Designing a minibinder against a NUDIX domain protein

The target is a NUDIX domain-containing protein from Alphaproteobacteria. Its site is mostly strand surface, with neighboring loops and a little helix.

Target sequence: MLRQVGAIPFVIRETEPLLLMITSRTHERWIFPKGAIEKGETASEAALREAYEEAGIRGRMLEQFAHDVQAIKQMPDGPRDLIVTYIPLHFTEQHDEWPERKNRDRHWVTLPDARKIAGGPDIHSALQGFEKLLPDLHSIAKIR

The binder is a 63-residue minibinder, starting from: MLEDRIRELVREAVEKYKFKRKDVFEASRVAFKRLQRELGVINAEEVEEFHDVFTAEAKKVLK

A model of the two together, with the target as the first chain:
Amino acid sequence: MLRQVGAIPFVIRETEPLLLMITSRTHERWIFPKGAIEKGETASEAALREAYEEAGIRGRMLEQFAHDVQAIKQMPDGPRDLIVTYIPLHFTEQHDEWPERKNRDRHWVTLPDARKIAGGPDIHSALQGFEKLLPDLHSIAKIR
Amino acid sequence: MLEDRIRELVREAVEKYKFKRKDVFEASRVAFKRLQRELGVINAEEVEEFHDVFTAEAKKVLK
Repeated sequence: MLRQVGAIPFVIRETEPLLLMITSRTHERWIFPKGAIEKGETASEAALREAYEEAGIRGRMLEQFAHDVQAIKQMPDGPRDLIVTYIPLHFTEQHDEWPERKNRDRHWVTLPDARKIAGGPDIHSALQGFEKLLPDLHSIAKIR
Repeated sequence: MLEDRIRELVREAVEKYKFKRKDVFEASRVAFKRLQRELGVINAEEVEEFHDVFTAEAKKVLK
């Protein structure tokens, strides 16, 4: 079973959260930043690195709110089952230059819009898990 | 004012790419991308404020 980690970048507003989504490399899907954990990294470190590399953003990982999603990774020798651990990323800043700038689009969306554009059942599951966390995320955002 | 600049960027994007009523999302995205380039680094408060202005202007222009 392959495992990866991903970040669900968010800001909390009085009315509703905003989420940052990015396009897949083929620009066919709107997804969240994700990738493999590299040697010597924690899950949070890997997810933060992927968020910067793929989406050009920084923030604070809320690892206590991680949730797992089943997905399929397309490999040269066929599809494989994948588990992605998604961790909410409490957004702090967004940069105009980042490693994958030329290969990715990004956009801040409301949760209803995220559900409309979500690029597959794995992303729908990630959004569903995030939605369940909203009361706790609001509490944490209000501390600031 | 940044609100005036946001509205200008939305209108320019609509004109340049010939966005139509169904394209509110893309108009907002393209205009936001241009503002981001002008500002360099943006923070959470700016994202919150800008999102609503971009979306409202795109809906207004494209209705």

All structures and binding effects here are computed, not measured, and may be mistaken. Each mutant is compared with the parent sequence, the best design up to that point.

What is the predicted verdict on K33R with Q36H: tighter, looser or the same binding? Looser. On binder helix 2, H36 keeps glutamine's hydrogen bonds to target Q94 and adds one to R106, while R33, like the lysine, only grazes target D105. However, binder G40 and A44 lose their backbone bonds to target D96 and T92, which may outweigh the gain.

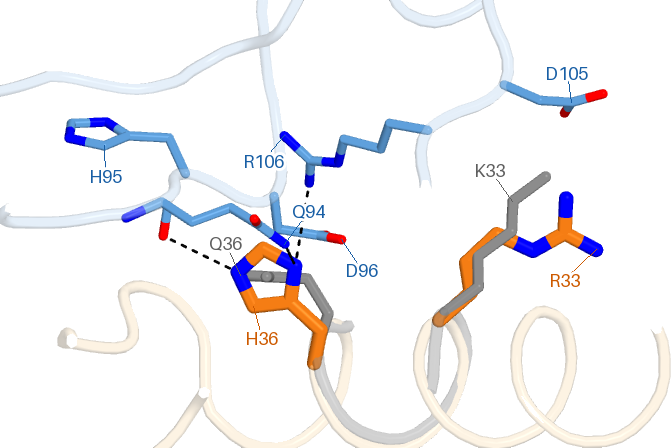
Q36H and K33R near target Q94, D96, D105 and R106, with old side chains gray, new ones orange and target residues blue. The close-ups each come from a single predicted structure, whose polar contacts are dashed; the text goes by what most predictions agree on, which may be fewer bonds.

Could F32T with I42R cost the binder some of its modelled grip? Yes, a great deal. T32 in helix 2 hydrogen-bonds to target H107, and R42 in the binder's strand forms a salt bridge with target E93. But binder Q36 loses its packing on target Q94 and its bond to that backbone, suggesting a disturbed fit.

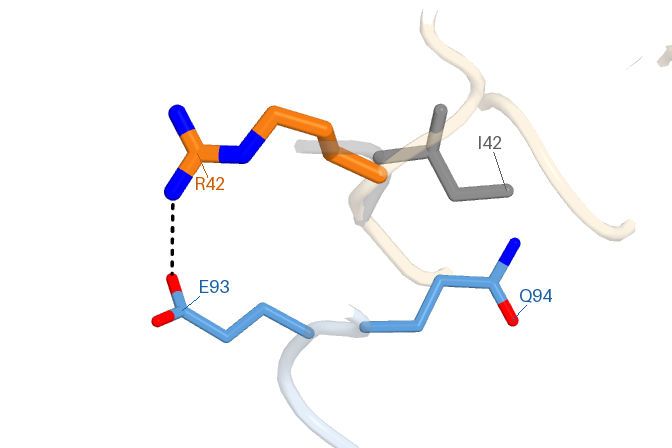
I42R beside target E93 and Q94.

Is F25L with I42K expected to enhance or reduce affinity? It is expected to reduce it sharply. The F25 ring on helix 2 lies against target W30, H107, V109 and I117, whereas leucine meets only D113. K42 keeps the backbone bond to target Q94, but binder Q36 again loses contacts, so either mutation could contribute.

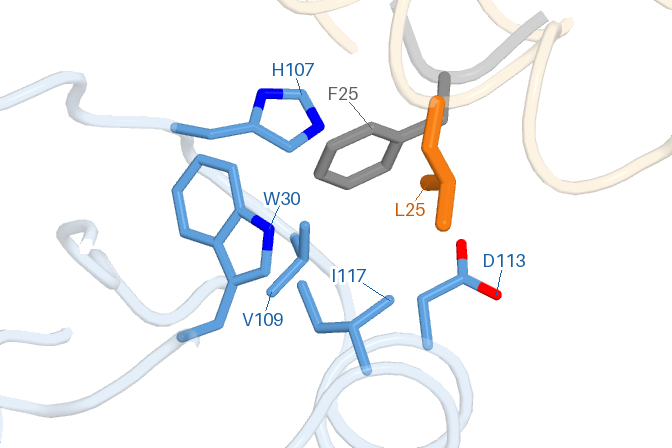
F25L with target W30, H107, V109, D113 and I117.

Suppose F25K and E48Q were present. Would this be a poorer binder? Yes, it is predicted to be far poorer, with no reliable bound arrangement. Lysine plausibly suits the largely nonpolar target patch around F25 badly, though the effect of Q48 on helix 3 cannot be separated out.

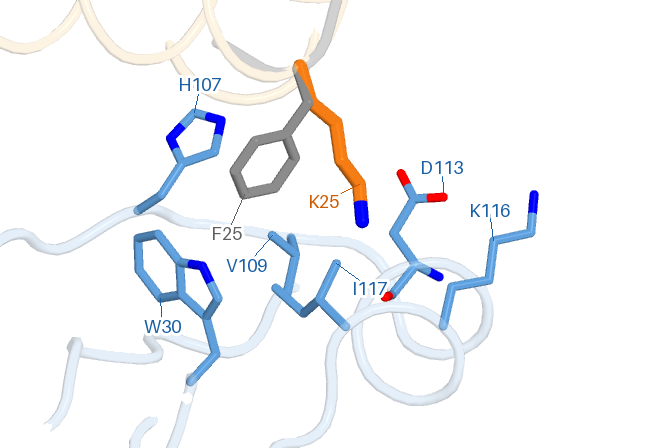
F25K laid onto the parent's pose, near target W30, H107, V109 and I117.

Imagine a version differing from the parent sequence only by A44W. How would its affinity compare? It is predicted to be much lower, and its placement is uncertain. A44, on helix 3, touches target F91 and shares a backbone bond with T92. Such a close approach probably leaves too little room for tryptophan.

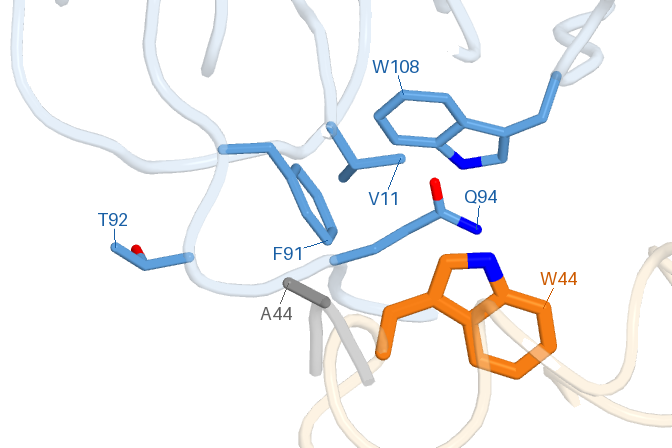
A44W laid onto the parent's pose, near target V11, F91, T92 and W108.

Does V47M with E48Y give tighter, looser or unchanged binding in the prediction? Looser. On helix 3, M47 keeps valine's contacts with target F91 and W108 and adds Q94. Y48 extends glutamate's contacts with target V11 and R13 to I12 and L18. These additions leave the decline unexplained.

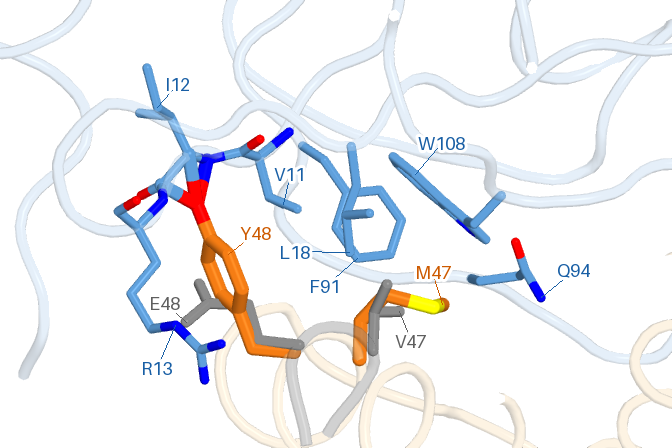
V47M and E48Y among target V11, R13, L18, F91 and W108.

Could V41T with I42F weaken the predicted grip? Yes, it loosens. In the binder's strand, V41 rests on target E93 and H95, but the more polar threonine keeps only E93. F42 adds packing on target Q94, while binder Q36 loses its bond to that residue's backbone. Either loss may matter.

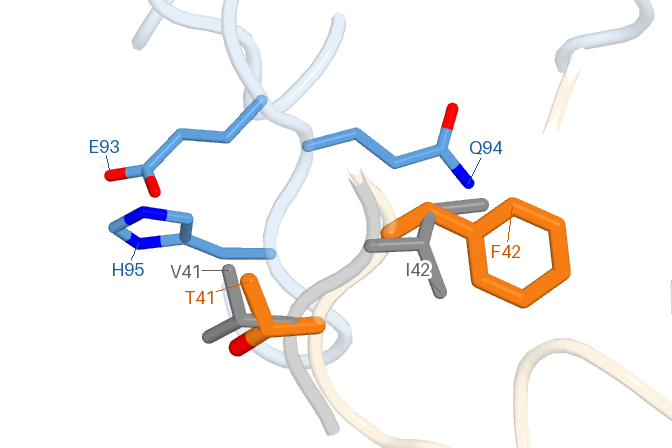
V41T and I42F beside target E93, Q94 and H95.

Should we expect I42Y with E48M to raise or lower affinity? Lower it, by a wide margin. M48 touches the same target residues as glutamate. Y42 leans on target Q94, and binder Q36 loses its packing there and its bond to the backbone, so the ring may be competing for space.

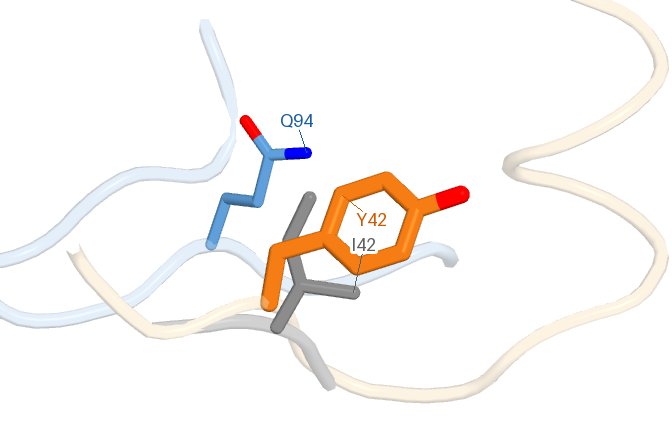
I42Y beside target Q94.

Suppose the binder carried F25T alone. Would it bind more poorly? Yes, according to the prediction. Threonine retains target H107 but loses W30, V109 and I117, apparently being too small to cover the patch. A new salt bridge from binder K33 to target D105 does not make up the difference.

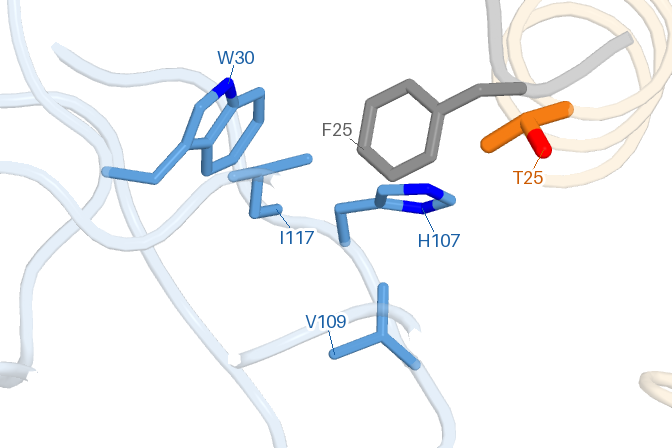
F25T with target W30, H107, V109 and I117.

Imagine V47Y as the only change. Where would affinity stand? Far below the parent's in the prediction, with no trustworthy complex emerging. Valine fits against target F91 and W108, and a long, rigid tyrosine probably crowds those rings.

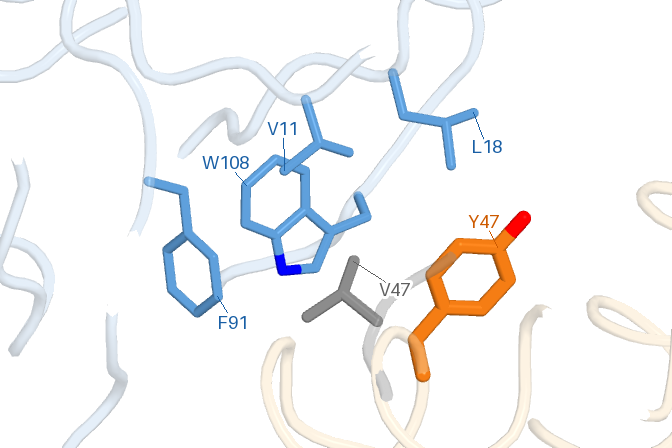
V47Y near target V11, L18, F91 and W108.

How is V41Y with D52W predicted to bind: more tightly, more loosely or the same? Much more loosely. Y41 loses contact with target H95. On helix 3, W52 lies against target R13 and E16 but cannot make aspartate's salt bridge to R13. Binder Q36 also loses its bond to the target Q94 backbone, leaving several possible causes.

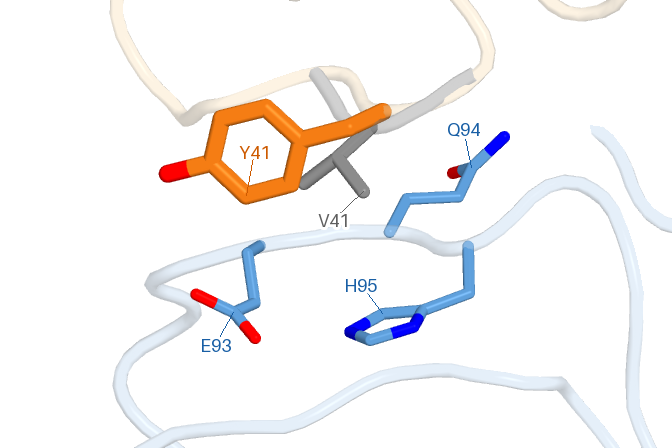
V41Y beside target E93, Q94 and H95.

Could R21K with V47M cost some grip? Yes, the computed grip loosens. Position 21, in a binder loop, makes no lasting target contact with either residue. M47 reaches target V11 and L18 as well as F91 and W108, but binder Q36 loses its bond to the target Q94 backbone. Both mutants with M47 decline, hinting that the extra length is unhelpful.

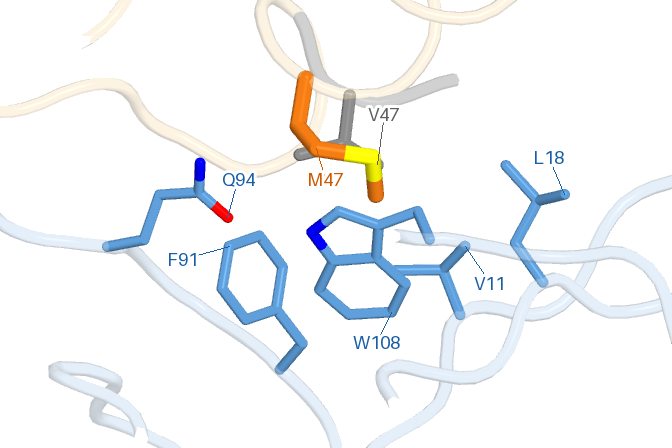
V47M among target V11, L18, F91 and W108.

Is N43T with V47Y expected to enhance or reduce affinity? A large reduction is expected, and the binder cannot be placed with confidence. The parent's strand residue N43 only skims target F91, T92 and E93. V47Y alone does the same damage, so the tyrosine is a sufficient explanation.

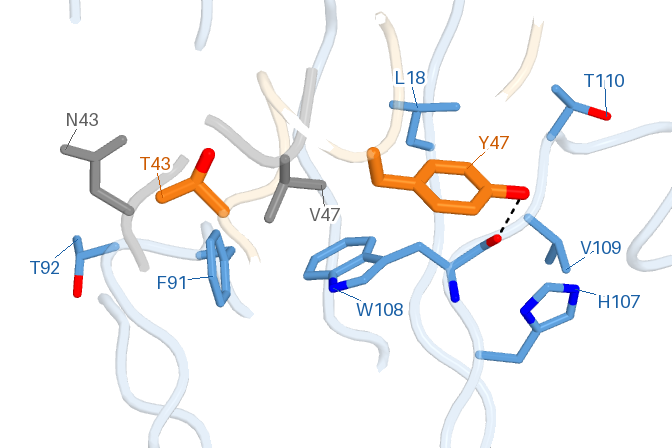
V47Y and N43T near target L18, F91, T92 and W108.

Suppose Q36F and V47L were introduced. Would the binder be poorer? Yes, far poorer in the prediction, without a dependable binding pose. Phenylalanine cannot make glutamine's side-chain hydrogen bonds to target Q94, and leucine adds bulk where valine meets target F91 and W108. Their shares cannot be told apart.

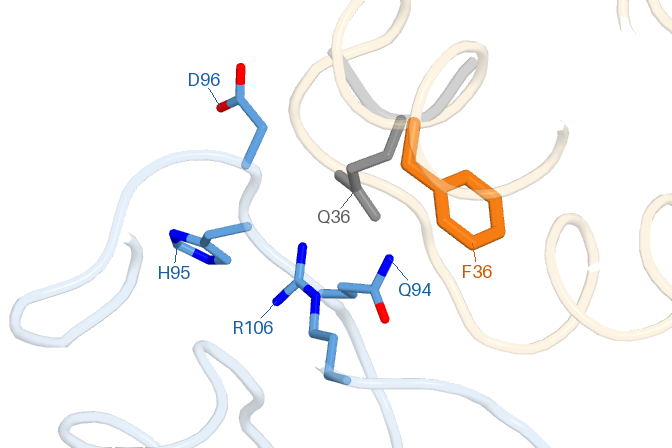
Q36F near target Q94, H95, D96 and R106.

Imagine the parent sequence with just F25Y. How would its affinity compare? It is predicted to be lower. Tyrosine hydrogen-bonds to target D113 and, through the backbone, to H107, but gives up phenylalanine's packing on W30, H107, V109 and I117. The hydroxyl seems to draw the ring away from that patch.

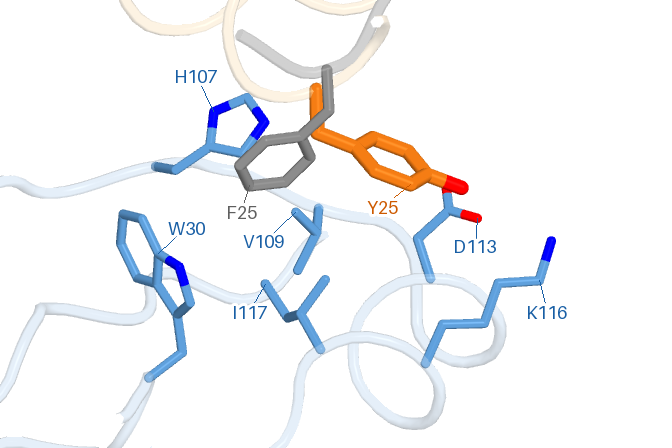
F25Y with target W30, H107, V109, D113 and I117.

What is the predicted verdict on R34E with E48L: tighter, looser or the same? Tighter, and both mutations enter the parent sequence. L48 touches target V11, I12, R13 and L18, a mostly nonpolar surface that plausibly suits leucine better than glutamate. Yet Y48 reaches the same residues in a mutant that declines, so coverage alone is no guarantee. Position 34 on helix 2 has no stable target contact before or after, but R34E could help indirectly, and neither mutation is tested alone.

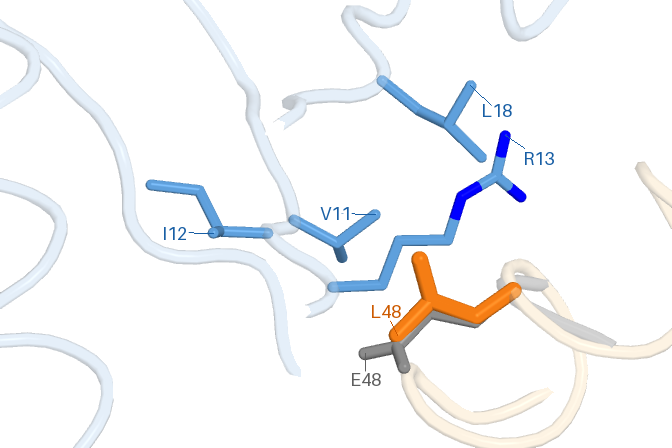
E48L among target V11, I12, R13 and L18.

Could N43L with A44Y cost this new parent some grip? Yes, the predicted loss is large. L43 brushes the target as lightly as asparagine does. Y44 keeps alanine's contacts, adds target V11, H90 and R144, and hydrogen-bonds to the I12 backbone. Those gains do not explain the result, although A44W also suggests that large rings fit poorly here.

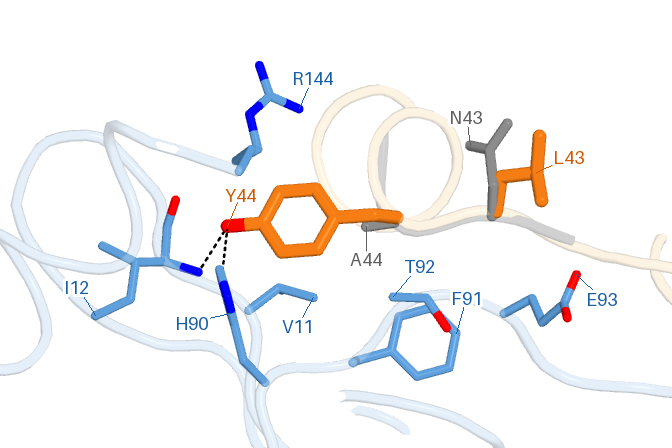
A44Y and N43L near target V11, I12, H90, F91, T92 and R144.

Is E49T expected to enhance or reduce affinity? It is expected to enhance it, and it is carried forward. On helix 3, E49 has no persistent target contact, and threonine only grazes target R13. Removing a negative charge near binder E45 and D52 might help the helix, but the contacts offer no clear reason.

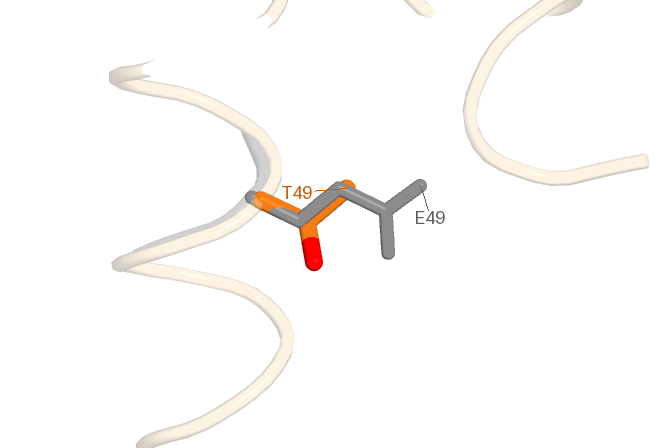
E49T, with no target residue close enough to be drawn.

The best design overall carries R34E, E48L and E49T. It is predicted to bind far better than the starting design, with a confidently modelled interface.

Final sequence: MLEDRIRELVREAVEKYKFKRKDVFEASRVAFKELQRELGVINAEEVLTFHDVFTAEAKKVLK

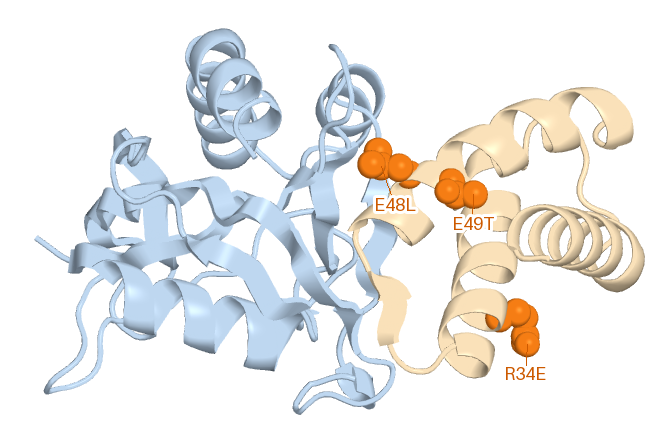
The final complex, with the target pale blue, the binder pale orange and the changed side chains as orange spheres.

What does this target want from a binder? The predictions favor phenylalanine at binder position 25, against target W30, H107, V109 and I117, and a compact A44 and V47 against target F91, with V47 also meeting W108. They favor keeping Q36 hydrogen-bonded to target Q94, V41 against target E93 and H95, and backbone bonds from G40 and I42 to target D96 and Q94.

The best model also places a nonpolar leucine at binder position 48 against target V11 and R13, and binder H51 against target L18. Its salt bridges join binder R29 to target D105, and binder E45 and D52 to target R13. At the margins, the predictions favor T49 and, with its own contribution unknown, E34.

They argue against large rings at binder positions 44 and 47, against smaller or more polar residues at 25 and, less certainly, against aromatic or basic residues at 42. New contacts appear in many mutants predicted to bind worse, so preserving the existing packing and backbone bonds looks more valuable than adding to them.